# Redesigning a nanobody against a DUF1330 protein

Our target was a DUF1330 domain-containing protein from Gammaproteobacteria.

The target sequence, possibly one domain of the protein: MPAFLIVHSKLTDADAFEHYVKAAGPSLERYQGTYLLGGSLSEVLEGSHDKDRTVIFQFPSIEDAKSWYQSEEYRSVKPLREHTGAFDFVLVNSF

The starting nanobody, numbered sequentially along its chain: QVQLVESGGGLVQAGGSLRLSCAASGFTIEDLVVGWYRQAPGKEREFVAAIVVSIALTYYADSVKGRFTISRDNAKNTVYLQMNSLKPEDTAVYYCAVARAGLVRREEYYDYWGQGTQVTVSS

A model of the two together, with the target as the first chain:
Amino acid sequence: MPAFLIVHSKLTDADAFEHYVKAAGPSLERYQGTYLLGGSLSEVLEGSHDKDRTVIFQFPSIEDAKSWYQSEEYRSVKPLREHTGAFDFVLVNSF
Amino acid sequence: QVQLVESGGGLVQAGGSLRLSCAASGFTIEDLVVGWYRQAPGKEREFVAAIVVSIALTYYADSVKGRFTISRDNAKNTVYLQMNSLKPEDTAVYYCAVARAGLVRREEYYDYWGQGTQVTVSS
Repeated sequence: MPAFLIVHSKLTDADAFEHYVKAAGPSLERYQGTYLLGGSLSEVLEGSHDKDRTVIFQFPSIEDAKSWYQSEEYRSVKPLREHTGAFDFVLVNSF
Repeated sequence: QVQLVESGGGLVQAGGSLRLSCAASGFTIEDLVVGWYRQAPGKEREFVAAIVVSIALTYYADSVKGRFTISRDNAKNTVYLQMNSLKPEDTAVYYCAVARAGLVRREEYYDYWGQGTQVTVSS
């Protein structure tokens, strides 16, 4: 069953974030994670939410997504994301 | 008017380089996926490269990895395909296309296509 990585973010350094994306992209692809959808916050209709961007990636399985996140390939570039903004990484199974 | 216009094609010798441009007018590409596809005579159209413009996330077909580079210039509303170390097998009409969402390597997700630009690589 496909799994989805939902990343909510609020960037403070867009150029540094782009550098991180360029470095991290190959690791995502190696584990078959692929871009599905992105957008910016319009408004919060109910509840609370403190981020203003959302990007969704699809993986073939939750195991592939977990393996990616824990991989040396991703961990070696993950520090490039520090100080680029605030992030919530949320992993969900499809029903 | 909504347009995607490819340019930069032409005739080049094997080992040479070309830079293709995909310029959009009438809409903004910053929130879109821009892809490059190519079609050689008698063959199906095939994926070459794509960029998720808002985040600069790039994708490449295995046959072009290391030789081609996709990039964007949001101020010019344009995506580029730098093609290096060209081979006769790269000869095709190159199309740019845009998608709002979906799997970037799947051509059925691209809703709007340019007219194409011919690239010919002679041996």

Every structure and binding outcome here was predicted by computation, and none was measured.

## 1. R105->G

Let's begin in the binder's CDR3. According to the prediction, R105->G made the binder worse at holding the target. The arginine had formed a salt bridge with E29 on a target helix, whereas glycine made no lasting contact. Binder L103 picked up packing against target L36, apparently too little to replace the charge pair. The starting design remained the baseline, our best design so far.

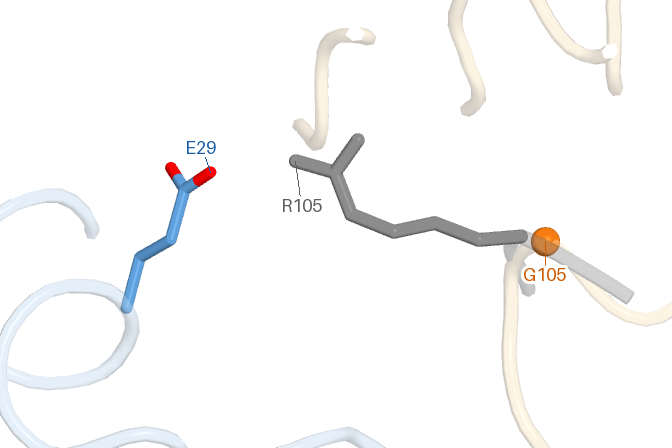
R105->G near target E29, with the old side chain in gray, the new one in orange and target residues in blue. These views use one predicted model apiece and draw its polar contacts as dashes; some don't hold up in repeat predictions, and the text doesn't count them.

## 2. V52->E

In CDR2, V52->E brought a large loss of predicted affinity. Valine had rested against Y35 on a target strand, and with glutamate the binder could not be placed reliably. A charged group was probably a poor substitute for hydrocarbon against that ring. We kept valine.

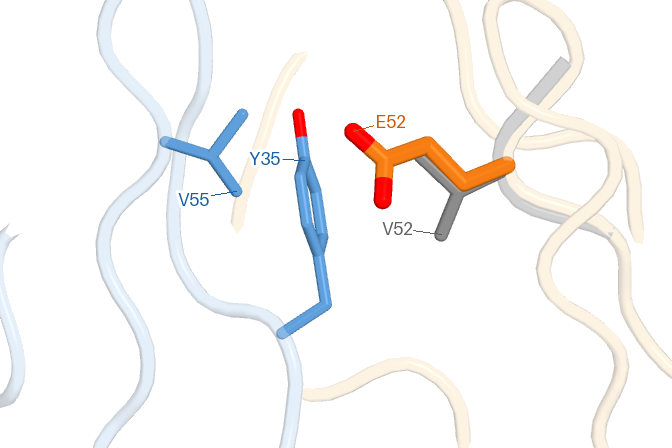
V52->E near target Y35 and V55, with the variant laid onto the earlier design's pose.

## 3. V104->P

Back in CDR3, V104->P came out as a predicted improvement. Valine had only grazed target Y35, while proline packed against it. Proline's ring sits well on aromatic side chains, and it may also have steadied the loop. This became the baseline.

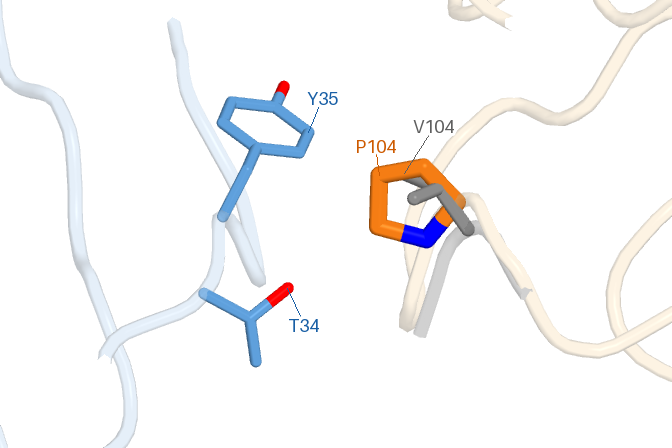
V104->P beside target T34 and Y35.

## 4. V52->G

V52->G probably made a much worse binder. Removing the CDR2 side chain that lay against target Y35 left no trustworthy model of the complex. Glutamate had failed here too, so the position seemed to need valine's nonpolar bulk. The baseline stood.

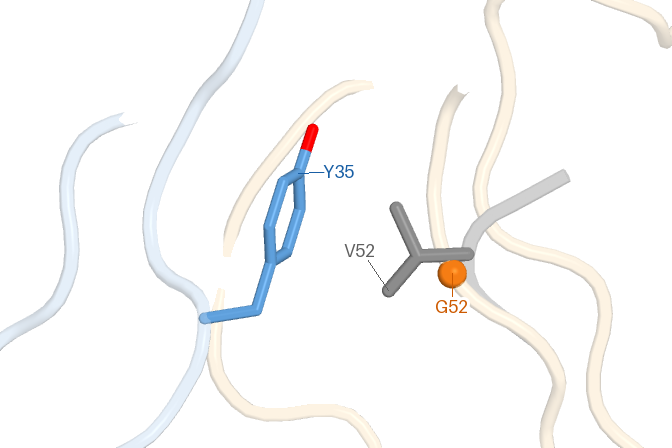
V52->G near target Y35, with the variant laid onto the earlier design's pose.

## 5. G102->M

According to the prediction, G102->M in CDR3 left the binder far worse at holding the target. Glycine had made a backbone-to-backbone hydrogen bond with L36 on a target strand. Methionine lost it and only brushed target Y35 and L36. Such a bond needs the chains close together, and a side chain may have crowded them apart or disfavored the loop's shape. We kept glycine.

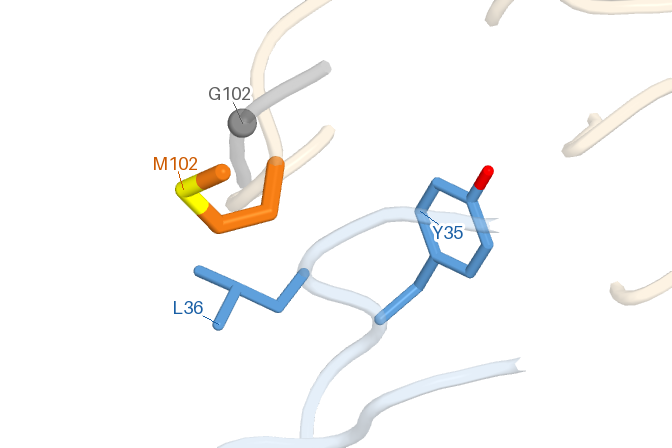
G102->M beside target Y35 and L36.

## 6. S54->M

S54->M, in CDR2, gave a gain in predicted affinity. Serine had scarcely reached R53 on a target strand, and methionine packed against it. Arginine has a hydrocarbon stem beneath its charged tip, which plausibly suited a long, flexible, nonpolar partner. M54 joined P104 in the baseline.

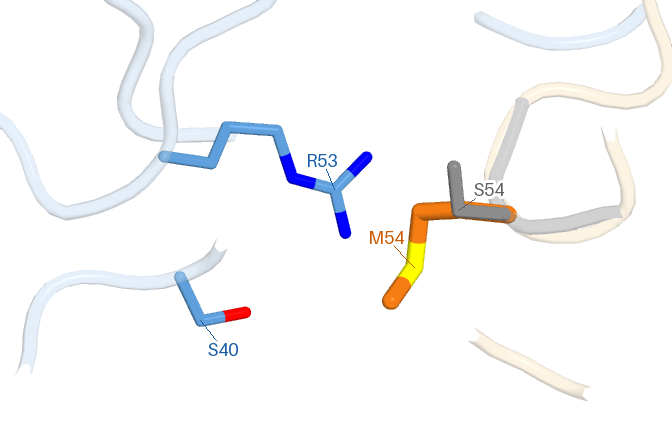
S54->M beside target S40 and R53.

## 7. A56->K, G102->L and P104->L

This step combined A56->K in CDR2 with G102->L and P104->L in CDR3, and the sum was a large predicted setback. The original residues had packed on target E18, hydrogen-bonded to target L36 and packed on target Y35, respectively. The variant had no dependable binding pose. Step 5 made the lost glycine a suspect, but the changes could not be separated, and we kept none.

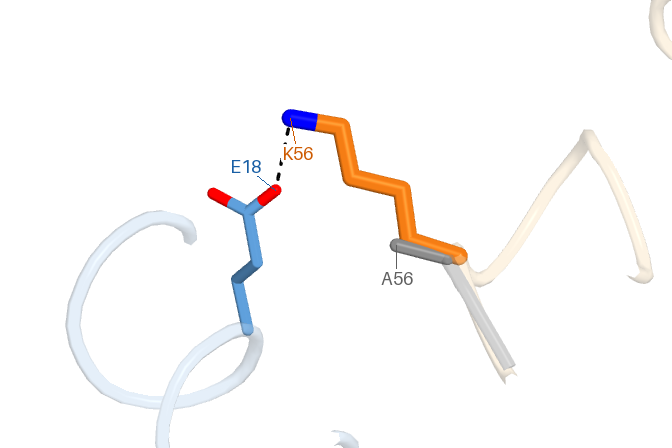
A56->K near target E18.

## 8. R105->G

R105->G, now on the baseline carrying M54 and P104, probably made a much worse binder. Again the salt bridge to target E29 vanished with the arginine. Binder Y59 traded its packing on target E29 for target T34, and framework K65 paired with the glutamate instead. That substitute bridge apparently could not do the arginine's job, and R105 stayed.

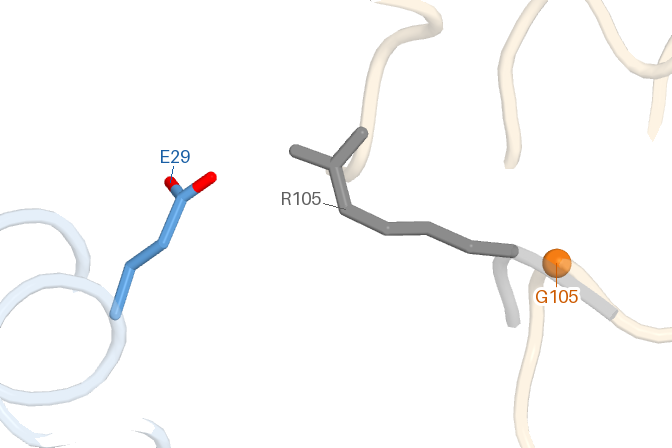
R105->G near target E29.

## 9. L57->F, P104->H and R105->Y

The prediction had L57->F in CDR2, with P104->H and R105->Y in CDR3, holding the target far less well. The new phenylalanine kept leucine's contact with target V21 and also reached target G25, L28 and F57. Histidine exchanged proline's packing on target Y35 for a hydrogen bond to target T34, while tyrosine made no stable contact.

Binder K65 again took over the bridge to target E29, but binder I55 came off target F17, and binder Y59 off E29. Losing R105 may have contributed, as before. Broader packing at one position did not rescue the set, and the baseline stood.

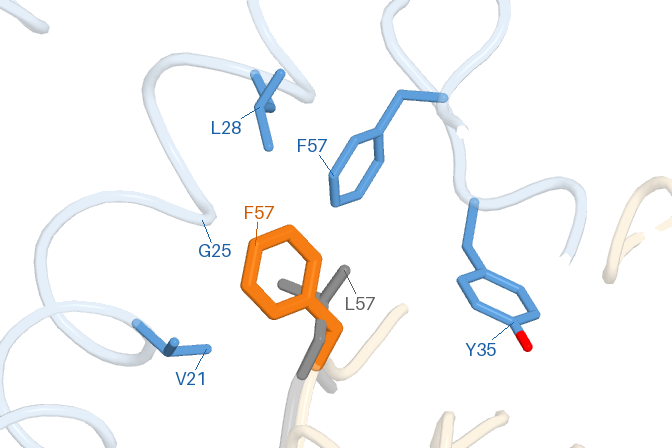
L57->F among target V21, G25, L28, Y35 and F57.

## 10. A56->Y

A56->Y, in CDR2, brought a loss of predicted affinity. Tyrosine kept alanine's packing on the target's helical E18 and extended to target K22, but binder Y59 no longer packed on target E29. Perhaps the bulky ring nudged the loop out of place. We kept alanine.

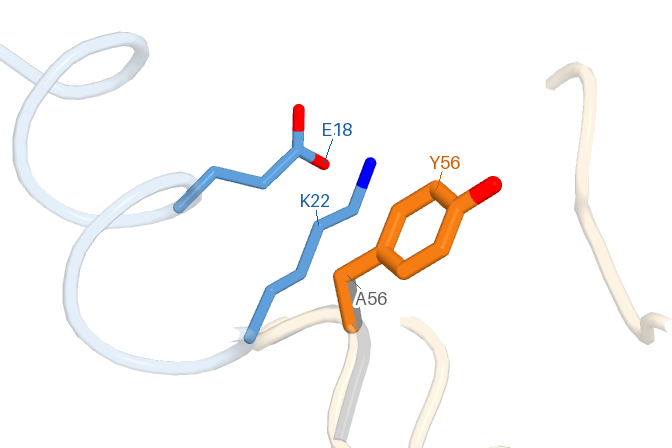
A56->Y beside target E18 and K22.

## 11. A99->L

In CDR3, A99->L amounted to a neutral change in the prediction. Alanine had made no regular contact, and leucine just skimmed target Y35. Backbone hydrogen bonds appeared from binder M54 to target R53 and from binder R100 to target Y35, without a clear benefit. The baseline did not move.

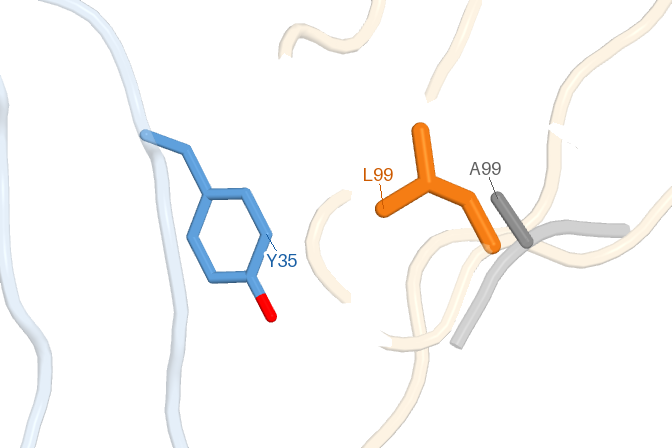
A99->L near target Y35.

## 12. I55->A, G102->N and L103->V

I55->A in CDR2, with G102->N and L103->V in CDR3, probably made a much worse binder. Isoleucine had packed on target F17 and V55, glycine had bonded to target L36, and leucine had packed on target T34. No convincing arrangement of the complex remained. Shrinking a hydrophobic contact or replacing the glycine could each have mattered, and we dropped the whole set.

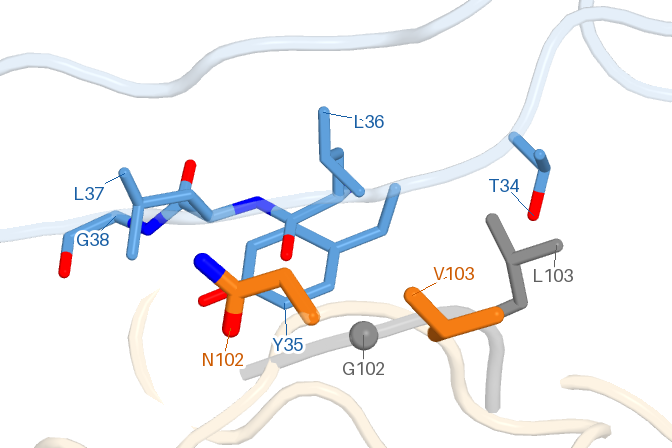
G102->N and L103->V along target T34, Y35, L36, L37 and G38, with the variant laid onto the earlier design's pose.

## 13. A99->L, L103->R and Y109->D

According to the prediction, A99->L, L103->R and Y109->D, all in CDR3, made the binder better at holding the target. L99 again skimmed target Y35, arginine packed on target T34 as leucine had, and neither residue at 109 held a contact. These contacts did not explain the gain. Since A99->L alone had been neutral, the other changes or the combination presumably mattered. All three entered the baseline.

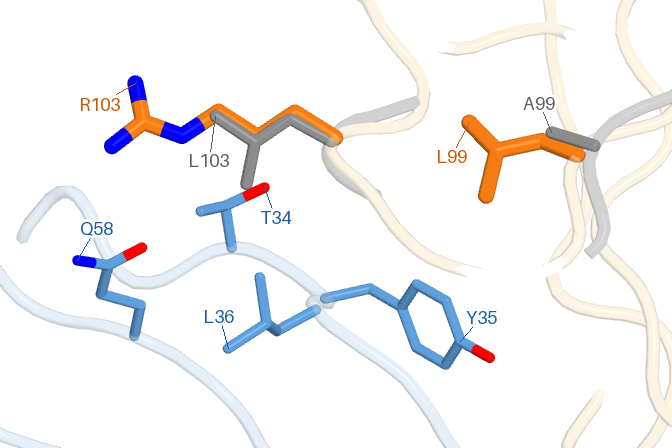
L103->R and A99->L near target T34, Y35, L36 and Q58.

## 14. I55->V, Y59->I and R100->Y

I55->V and Y59->I in CDR2, with R100->Y in CDR3, cost a great deal of predicted affinity. The shorter valine still reached target F17 but no longer target V55. Isoleucine lost both of Y59's interactions, the packing on target E29 and the hydrogen bond to the backbone of target Y35. Position 100 gave up its light touch on that same tyrosine, and binder R103 left target T34. The CDR2 losses were plausible causes, though neither was isolated here. The baseline stood.

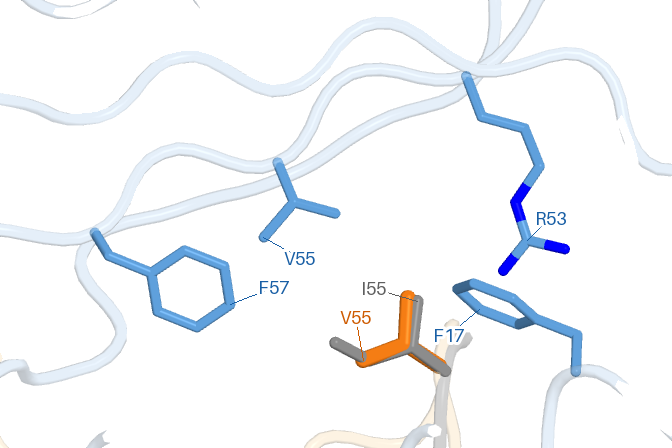
I55->V near target F17, R53, V55 and F57.

## 15. G102->V

G102->V was a large predicted setback. The backbone hydrogen bond to target L36 dwindled to a faint touch, and binder Y59, R103 and P104 lost their packing on target E29, T34 and Y35, respectively. Like methionine, valine seemed to keep CDR3 from settling against the strand. Glycine stayed.

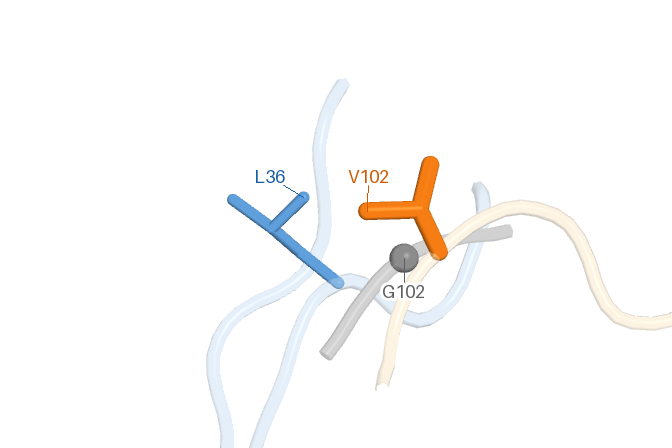
G102->V beside target L36.

## 16. R100->L

R100->L, in CDR3, was probably a neutral change. A marginal contact with target Y35 became an equally marginal one with target L37, suggesting that this side chain carried little of the interface. Binder D31 gained packing on target G39 and a hydrogen bond to the backbone of target S40, to no evident advantage. We kept arginine.

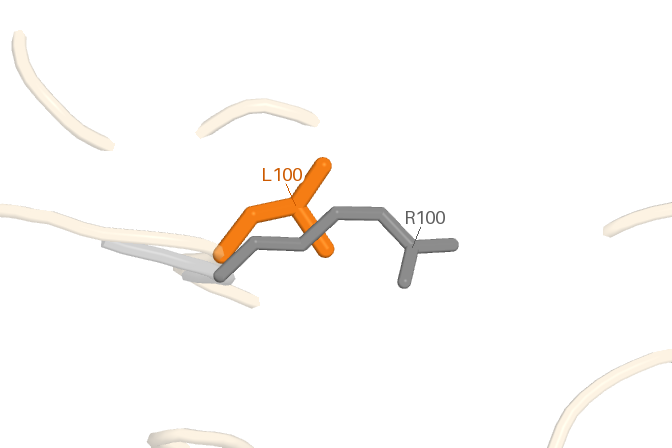
R100->L, with no target residue close enough to be drawn.

## 17. M54->F, A56->L and R103->I

With M54->F and A56->L in CDR2 and R103->I in CDR3, the binder was predicted to hold the target less well. Methionine had lain across target G38, G39 and R53, whereas phenylalanine packed on target V55 instead. Positions 56 and 103 kept their target partners, E18 and T34, but binder L57 lost target F57. Bulkier side chains may have displaced CDR2, although no single change could be blamed. The baseline stood.

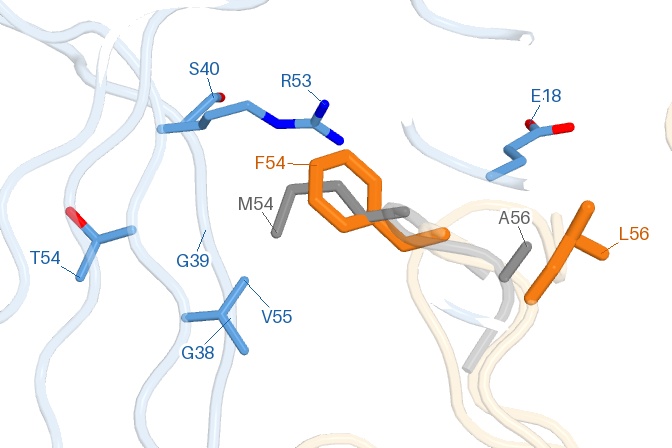
M54->F and A56->L near target E18, G38, G39, S40, R53, T54 and V55.

## 18. Y59->D

Y59->D, in CDR2, gave a large loss of predicted affinity. Tyrosine's packing on target E29 and its hydrogen bond to the backbone of target Y35 disappeared, and aspartate put a negative charge beside that glutamate. Binder K65 bridged to target E29 and binder L99 packed on target Y35, but binder R103 lost target T34. The missing tyrosine contacts probably hurt, with repulsion adding to the cost. We kept Y59.

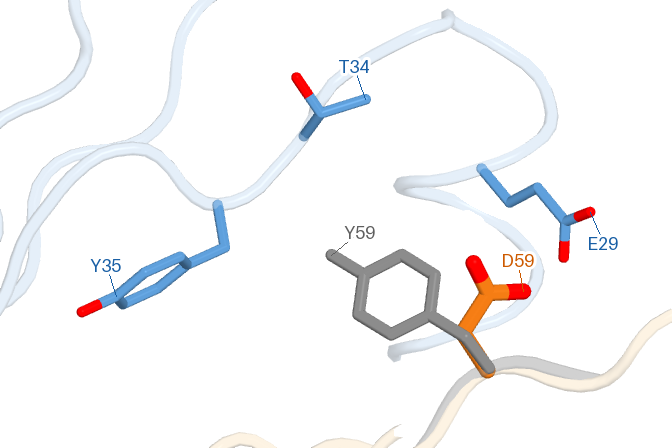
Y59->D near target E29, T34 and Y35.

## 19. A101->G

A101->G, in CDR3, came out neutral in the prediction. Both residues made only glancing contact with target L36 and L37, so the methyl group seemed to contribute little. The baseline kept alanine.

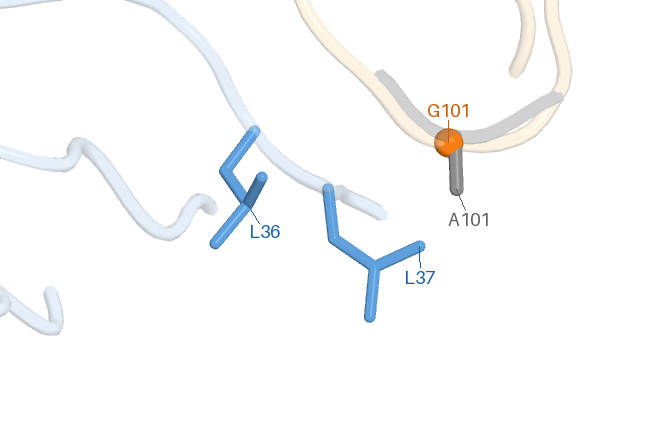
A101->G beside target L36 and L37.

## What this target wanted

The best design was the baseline from step 13, carrying S54->M, A99->L, L103->R, V104->P and Y109->D. It was predicted to bind far better than the starting nanobody, with a confidently modelled interface.

Its sequence: QVQLVESGGGLVQAGGSLRLSCAASGFTIEDLVVGWYRQAPGKEREFVAAIVVMIALTYYADSVKGRFTISRDNAKNTVYLQMNSLKPEDTAVYYCAVLRAGRPRREEDYDYWGQGTQVTVSS

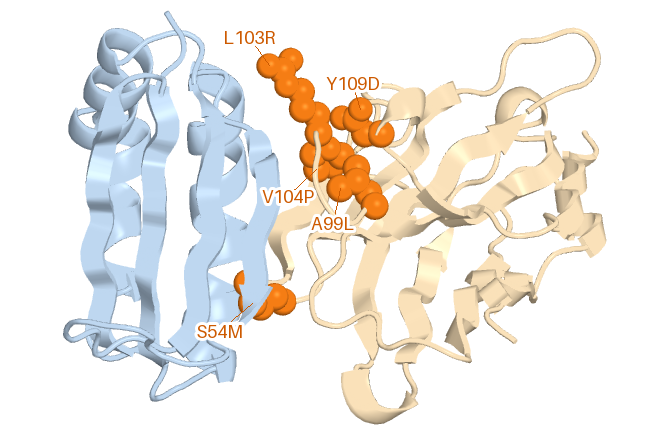
The whole final complex, with the target in pale blue, the binder in pale orange and side chains that differ from the start as orange spheres.

So what did the predictions favor? Along the target strand, they favored compact nonpolar side chains around Y35, supplied by binder V33, V52 and P104, and a glycine at binder position 102 bonding to the backbone of target L36. They also favored tyrosine at binder position 59, linking the target's Y35 backbone and E29, and arginine at 105 to pair with that glutamate.

Elsewhere in CDR2, the preferred design had flexible M54 over target G38, G39 and R53, hydrophobic I55 and L57 against target F17, V21, V55 and F57, and small A56 by target E18. Framework R72 paired with that glutamate, though it was never varied. Binder positions 99, 100 and 101 tolerated the single changes tried.

The predictions argued against adding a side chain at binder position 102, charging or emptying 52, putting a bulky ring at 56, placing an acid at 59, or giving up R105. New contacts alone were a poor guide, and the favored changes were those that left these anchors in place.